Reading a nanobody interface step by step: what a DUF86 domain asks of its binder

Target, a DUF86 domain-containing protein from Pseudomonadota: MTSLDELRLSDFLQHILDAIERCQRYTSGMDEARFCDDEKTQDAQDAVIRTFEIIGEASNNITKRFPDFAGEHPEIPWRMAIGMRNMLAHGYFTLNLSAIWTTIHRDLPSLHRNLRVLADLIDNQA
Starting binder, a nanobody: QVQLQESGGGLVQPGGSLRLSCAASGDVREIHIAGWYRQAPGHQRELVAVKIEFFEPSYTESVKGRFTISRDNARKMVYLQMNSLKPEDTAVYYCNAEIALPSGNPFDEYDYWGQGTQVTVSS

Folding the sequences together gives this model.
Amino acid sequence: MTSLDELRLSDFLQHILDAIERCQRYTSGMDEARFCDDEKTQDAQDAVIRTFEIIGEASNNITKRFPDFAGEHPEIPWRMAIGMRNMLAHGYFTLNLSAIWTTIHRDLPSLHRNLRVLADLIDNQA
Amino acid sequence: QVQLQESGGGLVQPGGSLRLSCAASGDVREIHIAGWYRQAPGHQRELVAVKIEFFEPSYTESVKGRFTISRDNARKMVYLQMNSLKPEDTAVYYCNAEIALPSGNPFDEYDYWGQGTQVTVSS
Repeated sequence: MTSLDELRLSDFLQHILDAIERCQRYTSGMDEARFCDDEKTQDAQDAVIRTFEIIGEASNNITKRFPDFAGEHPEIPWRMAIGMRNMLAHGYFTLNLSAIWTTIHRDLPSLHRNLRVLADLIDNQA
Repeated sequence: QVQLQESGGGLVQPGGSLRLSCAASGDVREIHIAGWYRQAPGHQRELVAVKIEFFEPSYTESVKGRFTISRDNARKMVYLQMNSLKPEDTAVYYCNAEIALPSGNPFDEYDYWGQGTQVTVSS
């Protein structure tokens, strides 16, 4: 893997990490009922949708451009992360905000932890 | 080549049930995303139900609690169980799937559509 490839991979990983952190800030202090209330929280919902697009798109780029790296790290649920972008493409956000809430609170914390480890490893090898 | 074929449509009375099946034939490793769409005359095709791997199924509001999407990767099948059918459910129903193939990049998925099956709920 070249030095330029390592910078590109590190950028994609950092985009995912930053998007997860923003997603957590946008929903800070809410519960599920408040998040799902379109009249009071539409700005937070729209912001979360954008973070899901970023997470999914960056994950897709990693798997397409660095397939050996993705294959070496099965602890990362790459298909799930890419699926977050597919939620938008298939209109999932308009159908099930509760499932979005579940993804934020059940799945994103472990994704962030595992990707932070990988990002730190790549940065230390540089 | 992968092909999707729906079956199980037909004429049913209001309150009745149908189970739609969608068979994926050809070289299929896994069905990663399964969906059902419907189109009534004079309307655009609309999403009815979708199951994305790792995520809970999602349904359009008018069918929640009445319809259930499922998939069976061992048999390469996608299903839509439709209960408490209403005349408003009358439409052509289309199976959609994103499918991983046995060869190539394991993260690649390819999109396929069935030909559609008519569901008519008489009144």

Residues in both chains are numbered sequentially along the sequences shown. The structures and the outcomes discussed here are all computed predictions; none of them has been measured at the bench.

The site on the target is mostly helical. It includes N60, K64, R79, M80, G83, M84, R85, N86, M87, Y92, L95, N96, A99 and T103, with a short loop at A89, H90 and G91. It therefore offers positive charge (K64, R79, R85), greasy surface (M80, M84, M87, L95) and aromatic or polar groups (N86, H90, Y92). In the starting model, the binder's CDR2 does much of the work: F54 and F55 cover the methionines, I52 rests on N86 and M87, and E53 forms a salt bridge with R79. CDR3 adds a salt bridge from D108 to K64, a hydrogen bond from E98 to H90, and F107 against T63, A70 and W78. In each step below, substitutions are made on the running best, which at first is the starting design.

What happens if F55→G removes the CDR2 phenylalanine that touches the target's M80, G83, M84, M87 and T103? The substitution is predicted to be damaging, so the running best stays as it is. The model no longer places residue 55 reliably. Glycine has no side chain with which to cover the methionines, which probably accounts for the loss.

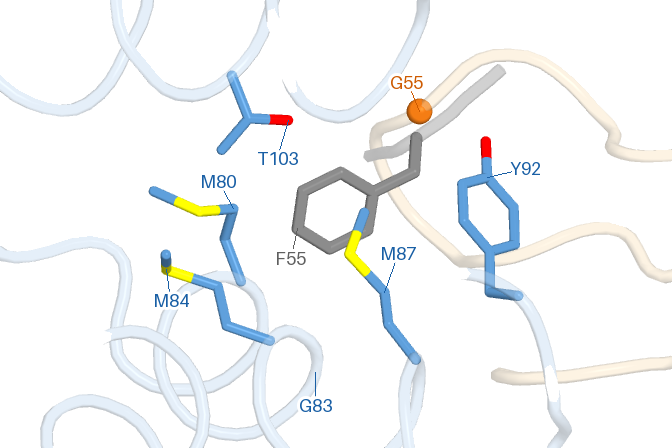
F55→G laid onto the earlier design's pose, with the old side chain gray, the new residue orange and target residues M80, G83, M84, M87, Y92 and T103 blue. Here and below, any dashes link polar atoms that lie close in one sampled model; only those that persist from model to model count as bonds in the text.

Can the neighbouring pair in CDR2 become more polar, with F54→Y + F55→N? F54 rests on R79 and M80, and F55 on the methionine patch. The predicted effect is negative, and the running best is kept. Neither new residue has a dependable position in the model. Polar asparagine is likely a poor match for the methionines, though the step cannot separate its effect from that of Y54.

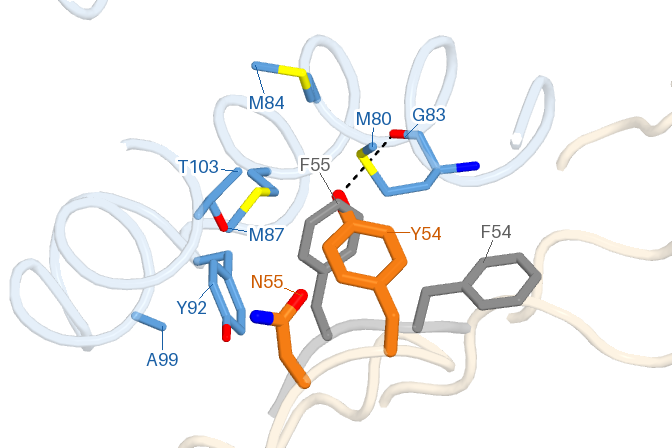
F55→N and F54→Y beside target residues M80, G83, M84, M87, Y92, A99 and T103.

What does E56→P do, also in CDR2, where E56 touches the target only through a backbone hydrogen bond to Y92? This variant is expected to be a stronger binder and becomes the running best. P56 keeps the backbone bond and also rests on A99, while I33, L47 and I52 gain contacts with H90, G91 and Y92 respectively. A compact, nonpolar side chain plausibly suits the target's alanine better than a charged one.

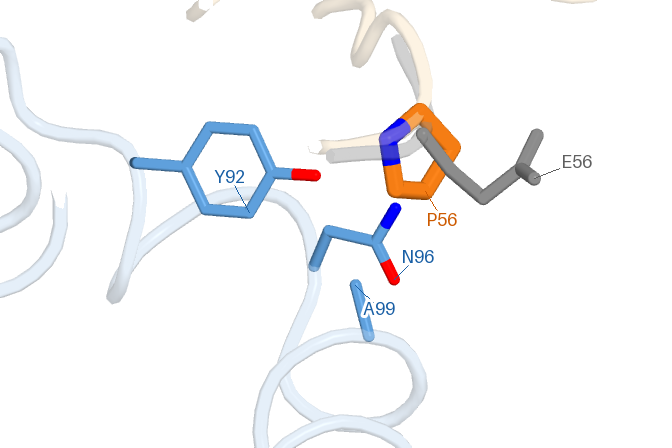
E56→P beside target residues Y92, N96 and A99.

Would an aromatic side chain help in CDR3, through D111→F? D111 makes only marginal contact with the target's H90. The computed answer is a weaker binder, and the substitution is not carried forward. F111 does lie against H90, and Y37 gains a hydrogen bond to the same residue. But E30 loses its salt bridge with R79, and L47 lets go of G91 and L95; these losses may outweigh the gain.

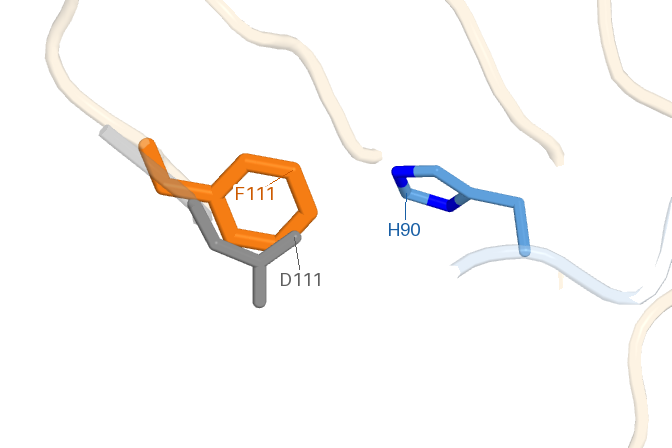
D111→F beside target residue H90.

How does the interface respond to E30→Y + E98→N? In CDR1, E30 forms a salt bridge with R79; in CDR3, E98 touches and hydrogen-bonds H90. The pair is predicted to be tolerated, with little change either way, and the running best stays. Y30 still rests against R79, while N98 has no steady partner on the target. Tyrosine's aromatic ring can sit against an arginine, which may help to offset the lost charge pairing.

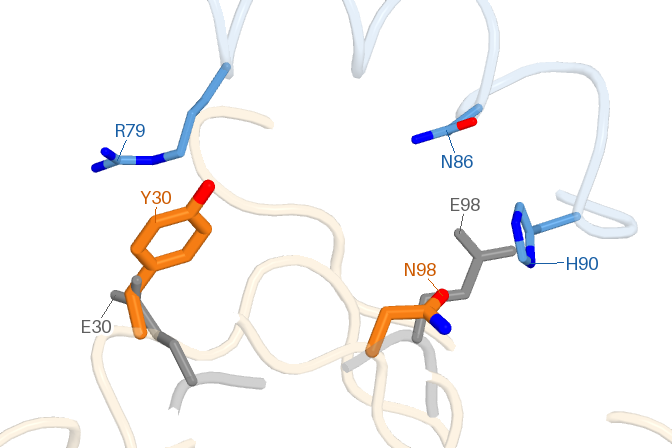
E98→N and E30→Y beside target residues R79, N86 and H90.

Is there room for larger aromatics, with P56→Y + N105→W? P56, in CDR2, has its backbone bond to Y92 and its contact with A99; N105, in CDR3, hydrogen-bonds the backbone of T63. The predicted effect is strongly negative, so both substitutions are dropped. The model gives no trustworthy position for either new side chain. Bulk may be the problem, but the step does not show at which position.

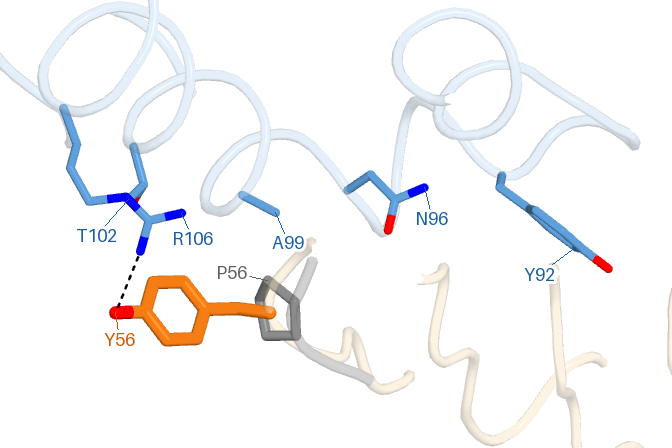
P56→Y beside target residues Y92, N96, A99, T102 and R106.

What if two contacting side chains are trimmed, with I33→A + S58→G? I33, in CDR1, lies on N86 and H90; S58, in CDR2, touches Y92 and L95 and hydrogen-bonds Y92 and the target's N96. The combination is predicted to be advantageous and is carried forward. Yet A33 and G58 only graze the residues they face. H32 gains a hydrogen bond to R79, and P57 a backbone one to the target's N96, but the contacts as a whole do not clearly explain the improvement.

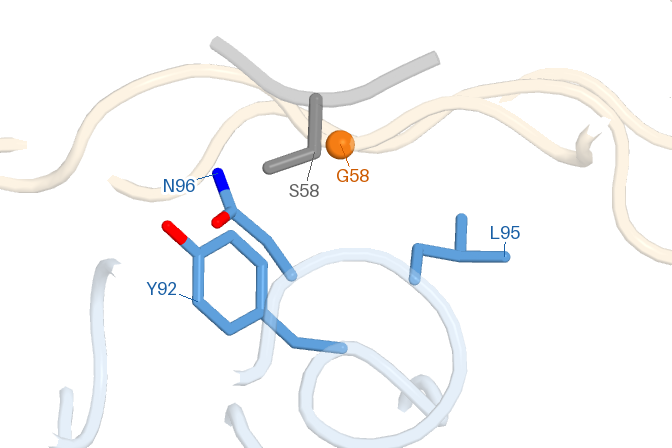
S58→G beside target residues Y92, L95 and N96.

What does changing charge in CDR3 do, with E98→K + F107→D? E98 touches and hydrogen-bonds H90, while F107 lies against T63, A70, W78, R79 and I82. The two together are expected to make a stronger binder, and they become part of the running best. K98 now rests on N86 and H90, and D107 hydrogen-bonds N60 and forms a salt bridge with K64. An acid facing a lysine is a sensible charge match, though the step cannot say how much each substitution contributes.

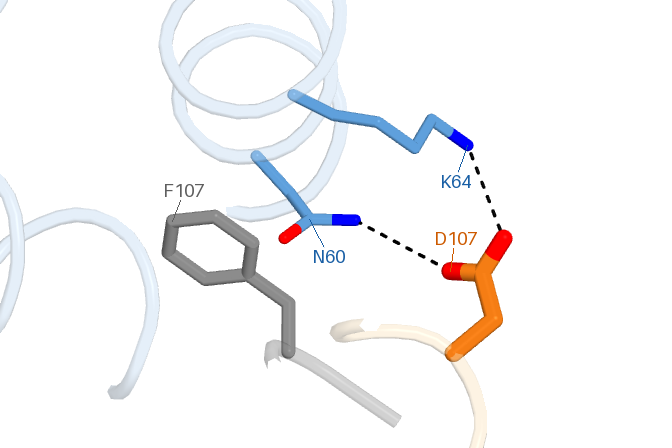
F107→D, with the old binder laid onto the new pose, beside target residues N60 and K64.

And if that new acid is removed again, with N96→H + D107→G, both in CDR3? The binder's N96 hydrogen-bonds H90, and D107 holds N60 and K64. The predicted effect is positive, and the pair is carried forward. H96 lies against H90 and hydrogen-bonds Y92, while G107 makes a backbone hydrogen bond to R85. Histidine can offer both an aromatic face and a polar group, which may suit this corner. D108 still pairs with K64, so that lysine is not left without a partner.

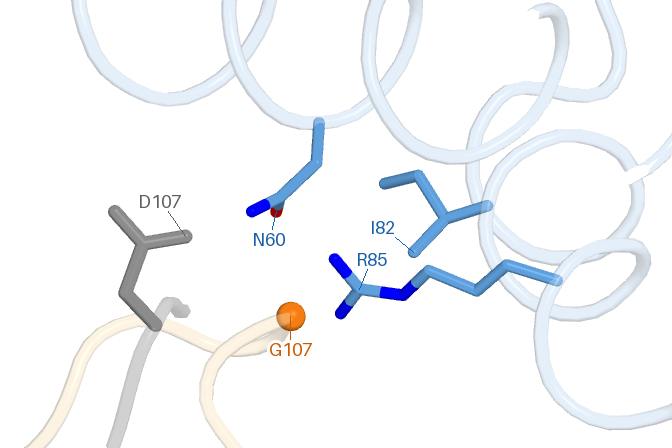
D107→G, with the old binder laid onto the new pose, beside target residues N60, I82 and R85.

Does position 107 want its original side chain back, through G107→F alone? G107 offers only its backbone bond to R85. The substitution is predicted to be damaging, and glycine stays. This is puzzling on contacts alone: F107 keeps the bond to R85 and also covers T63, R79 and I82. The listed contacts do not explain the result.

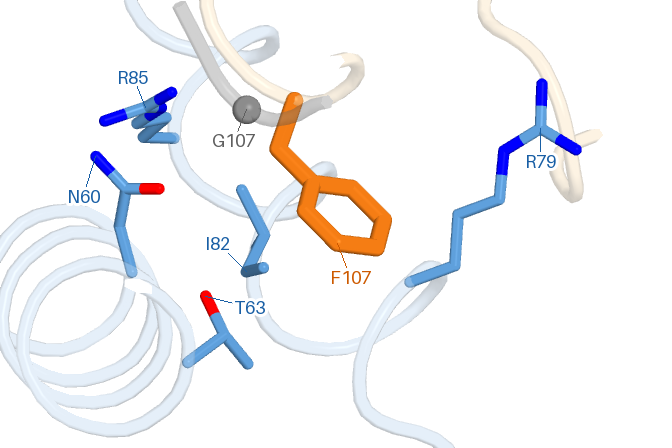
G107→F beside target residues N60, T63, R79, I82 and R85.

Could small polar side chains do instead, with Y59→Q + G107→N? Y59, in CDR2, merely grazes L95, and G107 has its backbone bond to R85. The model sees no real difference, so the pair counts as tolerated and the running best is unchanged. Q59 still only grazes L95, while N107 keeps the bond to R85 and adds contact with I82. With so little altered at the interface, a near-neutral result is unsurprising.

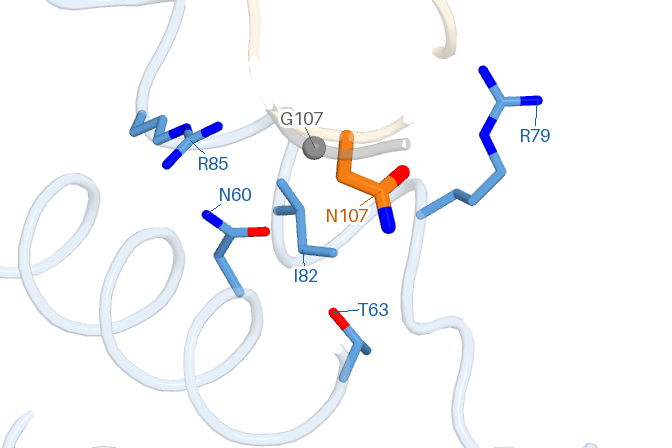
G107→N beside target residues N60, T63, R79, I82 and R85.

What follows from V50→Y + G107→Q? V50, in CDR2, rests on Y92 and L95; G107, in CDR3, again contributes its backbone bond. This design is expected to be a much weaker binder, and it is set aside. Y50 turns to H90, touching and hydrogen-bonding it, and no longer covers L95. Q107 reaches I82 and keeps the bond to R85, but A33, G35 and Y37 lose contacts with N86 or Y92. Small, nonpolar valine may simply suit the leucine better, although the step does not isolate it.

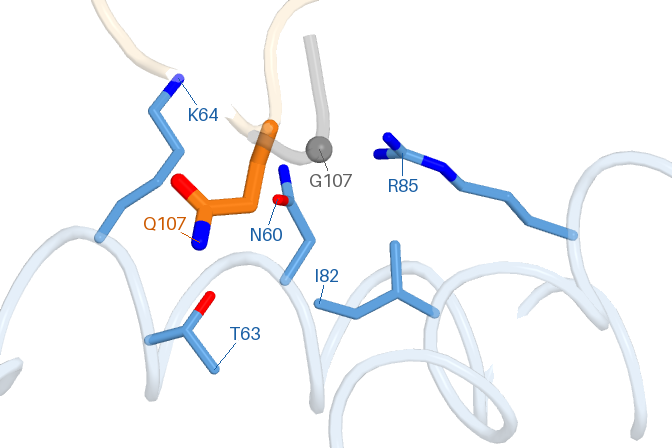
G107→Q beside target residues N60, T63, K64, I82 and R85.

Can histidines serve in CDR2, with I52→H + P56→H? I52 lies on N86, M87 and Y92, and P56 on A99. The pair is predicted to be severely damaging and goes no further. H52 keeps all three contacts and adds a hydrogen bond to the target's N96; H56 touches S98, A99 and T102 and hydrogen-bonds two of them. Elsewhere, however, D108 loses its salt bridge with K64 and E109 its own with R85, which may be part of the cost.

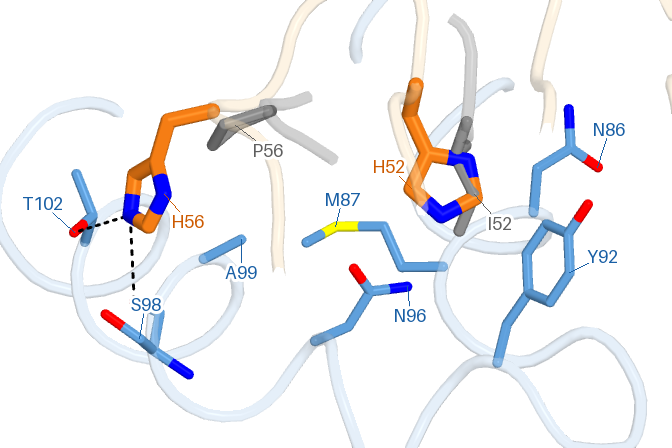
I52→H and P56→H beside target residues N86, M87, Y92, N96, S98, A99 and T102.

How much does the lysine in CDR3 matter when K98→S is joined by P57→Q? K98 rests on N86, and P57, in CDR2, just grazes the target's N96. The outlook is for a weaker binder, so neither substitution is kept. S98 hardly reaches N86, and Q57 touches no more than P57 did. Serine is shorter and uncharged, a plausible source of the loss, though Q57 cannot be ruled out.

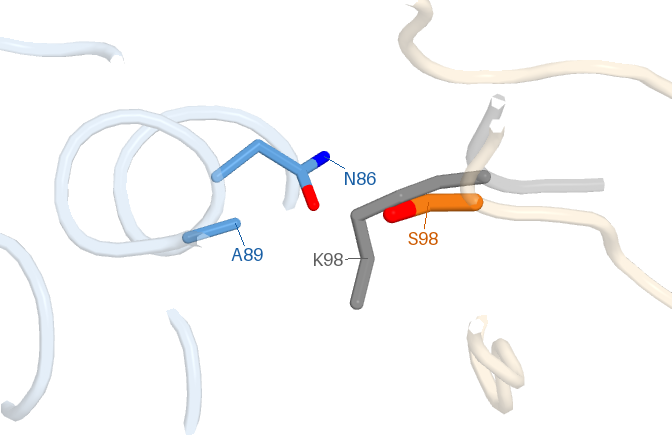
K98→S beside target residues N86 and A89.

Does asparagine fare any differently there, with Y59→L + K98→N? Y59 still only brushes L95, and K98 lies on N86. Again the predicted effect is negative, and the running best holds. N98 makes slight contact with N86, A89 and Y92, L59 is as marginal as Y59, and D108 loses its salt bridge with K64. Asparagine, too, is shorter than lysine and uncharged, which may matter, but the effects of the two substitutions remain mixed.

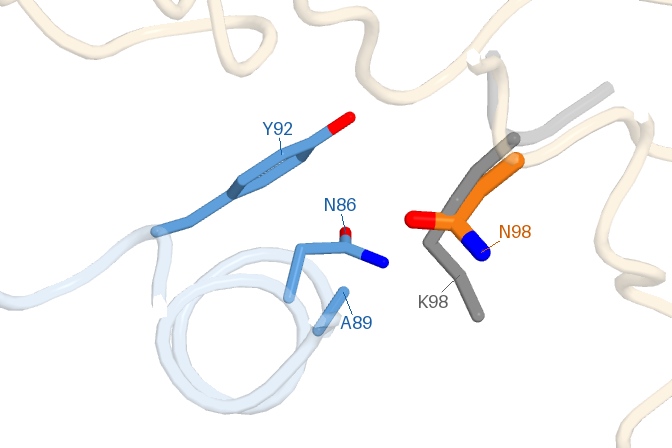
K98→N beside target residues N86, A89 and Y92.

What if CDR3 takes H96→N + G107→L? H96 rests on H90 and hydrogen-bonds Y92; G107 has its backbone bond to R85. The combination is predicted to be damaging, and the running best stands. N96 on the binder hydrogen-bonds H90, while L107 covers T63, R79 and I82 but gives up the bond to R85. Asparagine lacks histidine's aromatic ring, one possible reason among several.

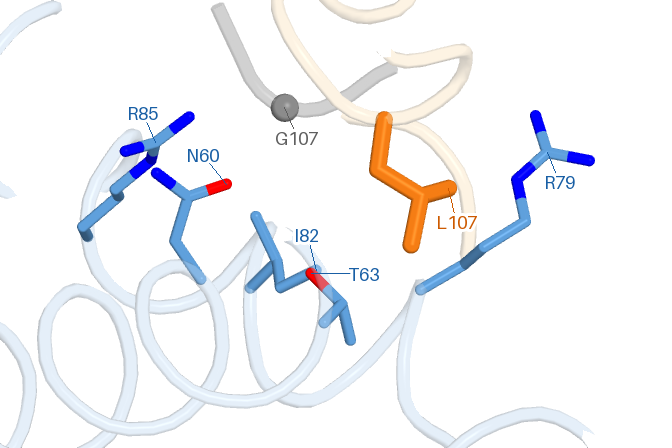
G107→L beside target residues N60, T63, R79, I82 and R85.

Finally for CDR2, can position 52 carry a charge, with I52→R + Y59→F? I52 covers N86, M87 and Y92, and Y59 grazes L95. The predicted effect is strongly negative, and both substitutions are rejected. Neither new side chain is placed with any confidence. A long, charged arginine is likely a poor replacement for isoleucine beside a methionine.

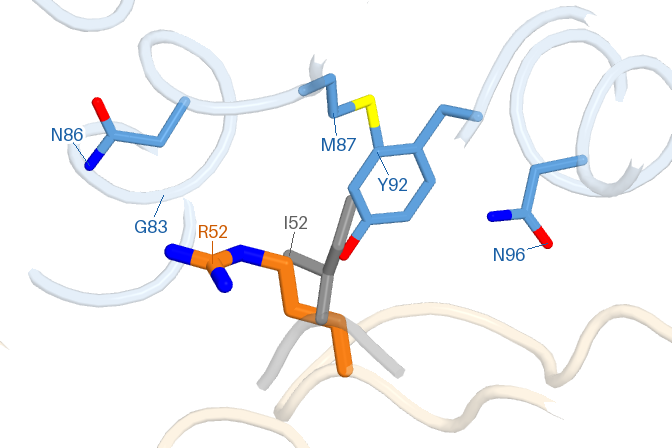
I52→R beside target residues G83, N86, M87, Y92 and N96.

The overall best is the design reached with N96→H + D107→G. Compared with the start, it carries I33→A, E56→P, S58→G, N96→H, E98→K and F107→G, and it is predicted to be a far stronger binder.

Final design: QVQLQESGGGLVQPGGSLRLSCAASGDVREIHAAGWYRQAPGHQRELVAVKIEFFPPGYTESVKGRFTISRDNARKMVYLQMNSLKPEDTAVYYCHAKIALPSGNPGDEYDYWGQGTQVTVSS

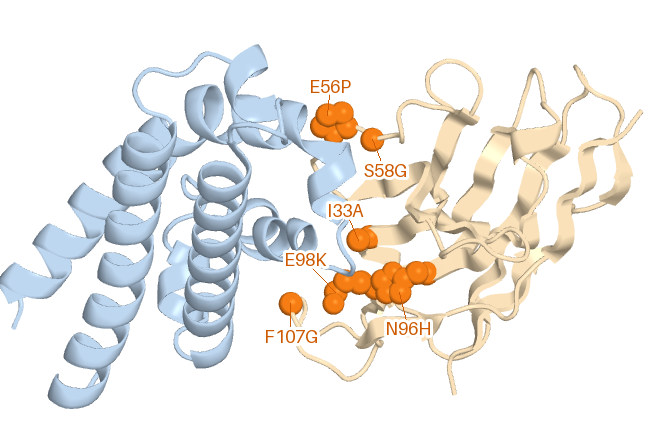
The whole final complex, with the target pale blue, the binder pale orange and the side chains that differ from the start shown as orange spheres.

What do the predictions favor against this target? First, a greasy CDR2. F55 on M80, M84, M87 and T103 has the clearest support, since glycine alone there weakens the predicted binding. F54, I52 and V50 also look worth keeping nonpolar, though their replacements were tested only in pairs. At 56, compact proline beats glutamate on its own; tyrosine and histidine appear only in combinations that fare much worse.

Second, acids facing the target's positive charges: E53 and E30 toward R79, D108 toward K64, E109 toward R85. E30 may be replaceable by tyrosine, as that pair is tolerated. In CDR3, H96 near H90 and Y92 and K98 near N86 both belong to improved designs, and replacing either one, always with a partner, accompanies a loss.

Third, restraint. Glycine at 107 is favored over phenylalanine in a direct comparison, and asparagine there seems tolerable. D111 is better left alone than made phenylalanine. Alanine at 33 and glycine at 58 came together in an improvement, so smaller can be better even where contacts shrink. The habit to avoid is adding bulk just to gain contacts: F107, F111 and H56 all touch more of the target, yet each belongs to a design predicted to bind less well.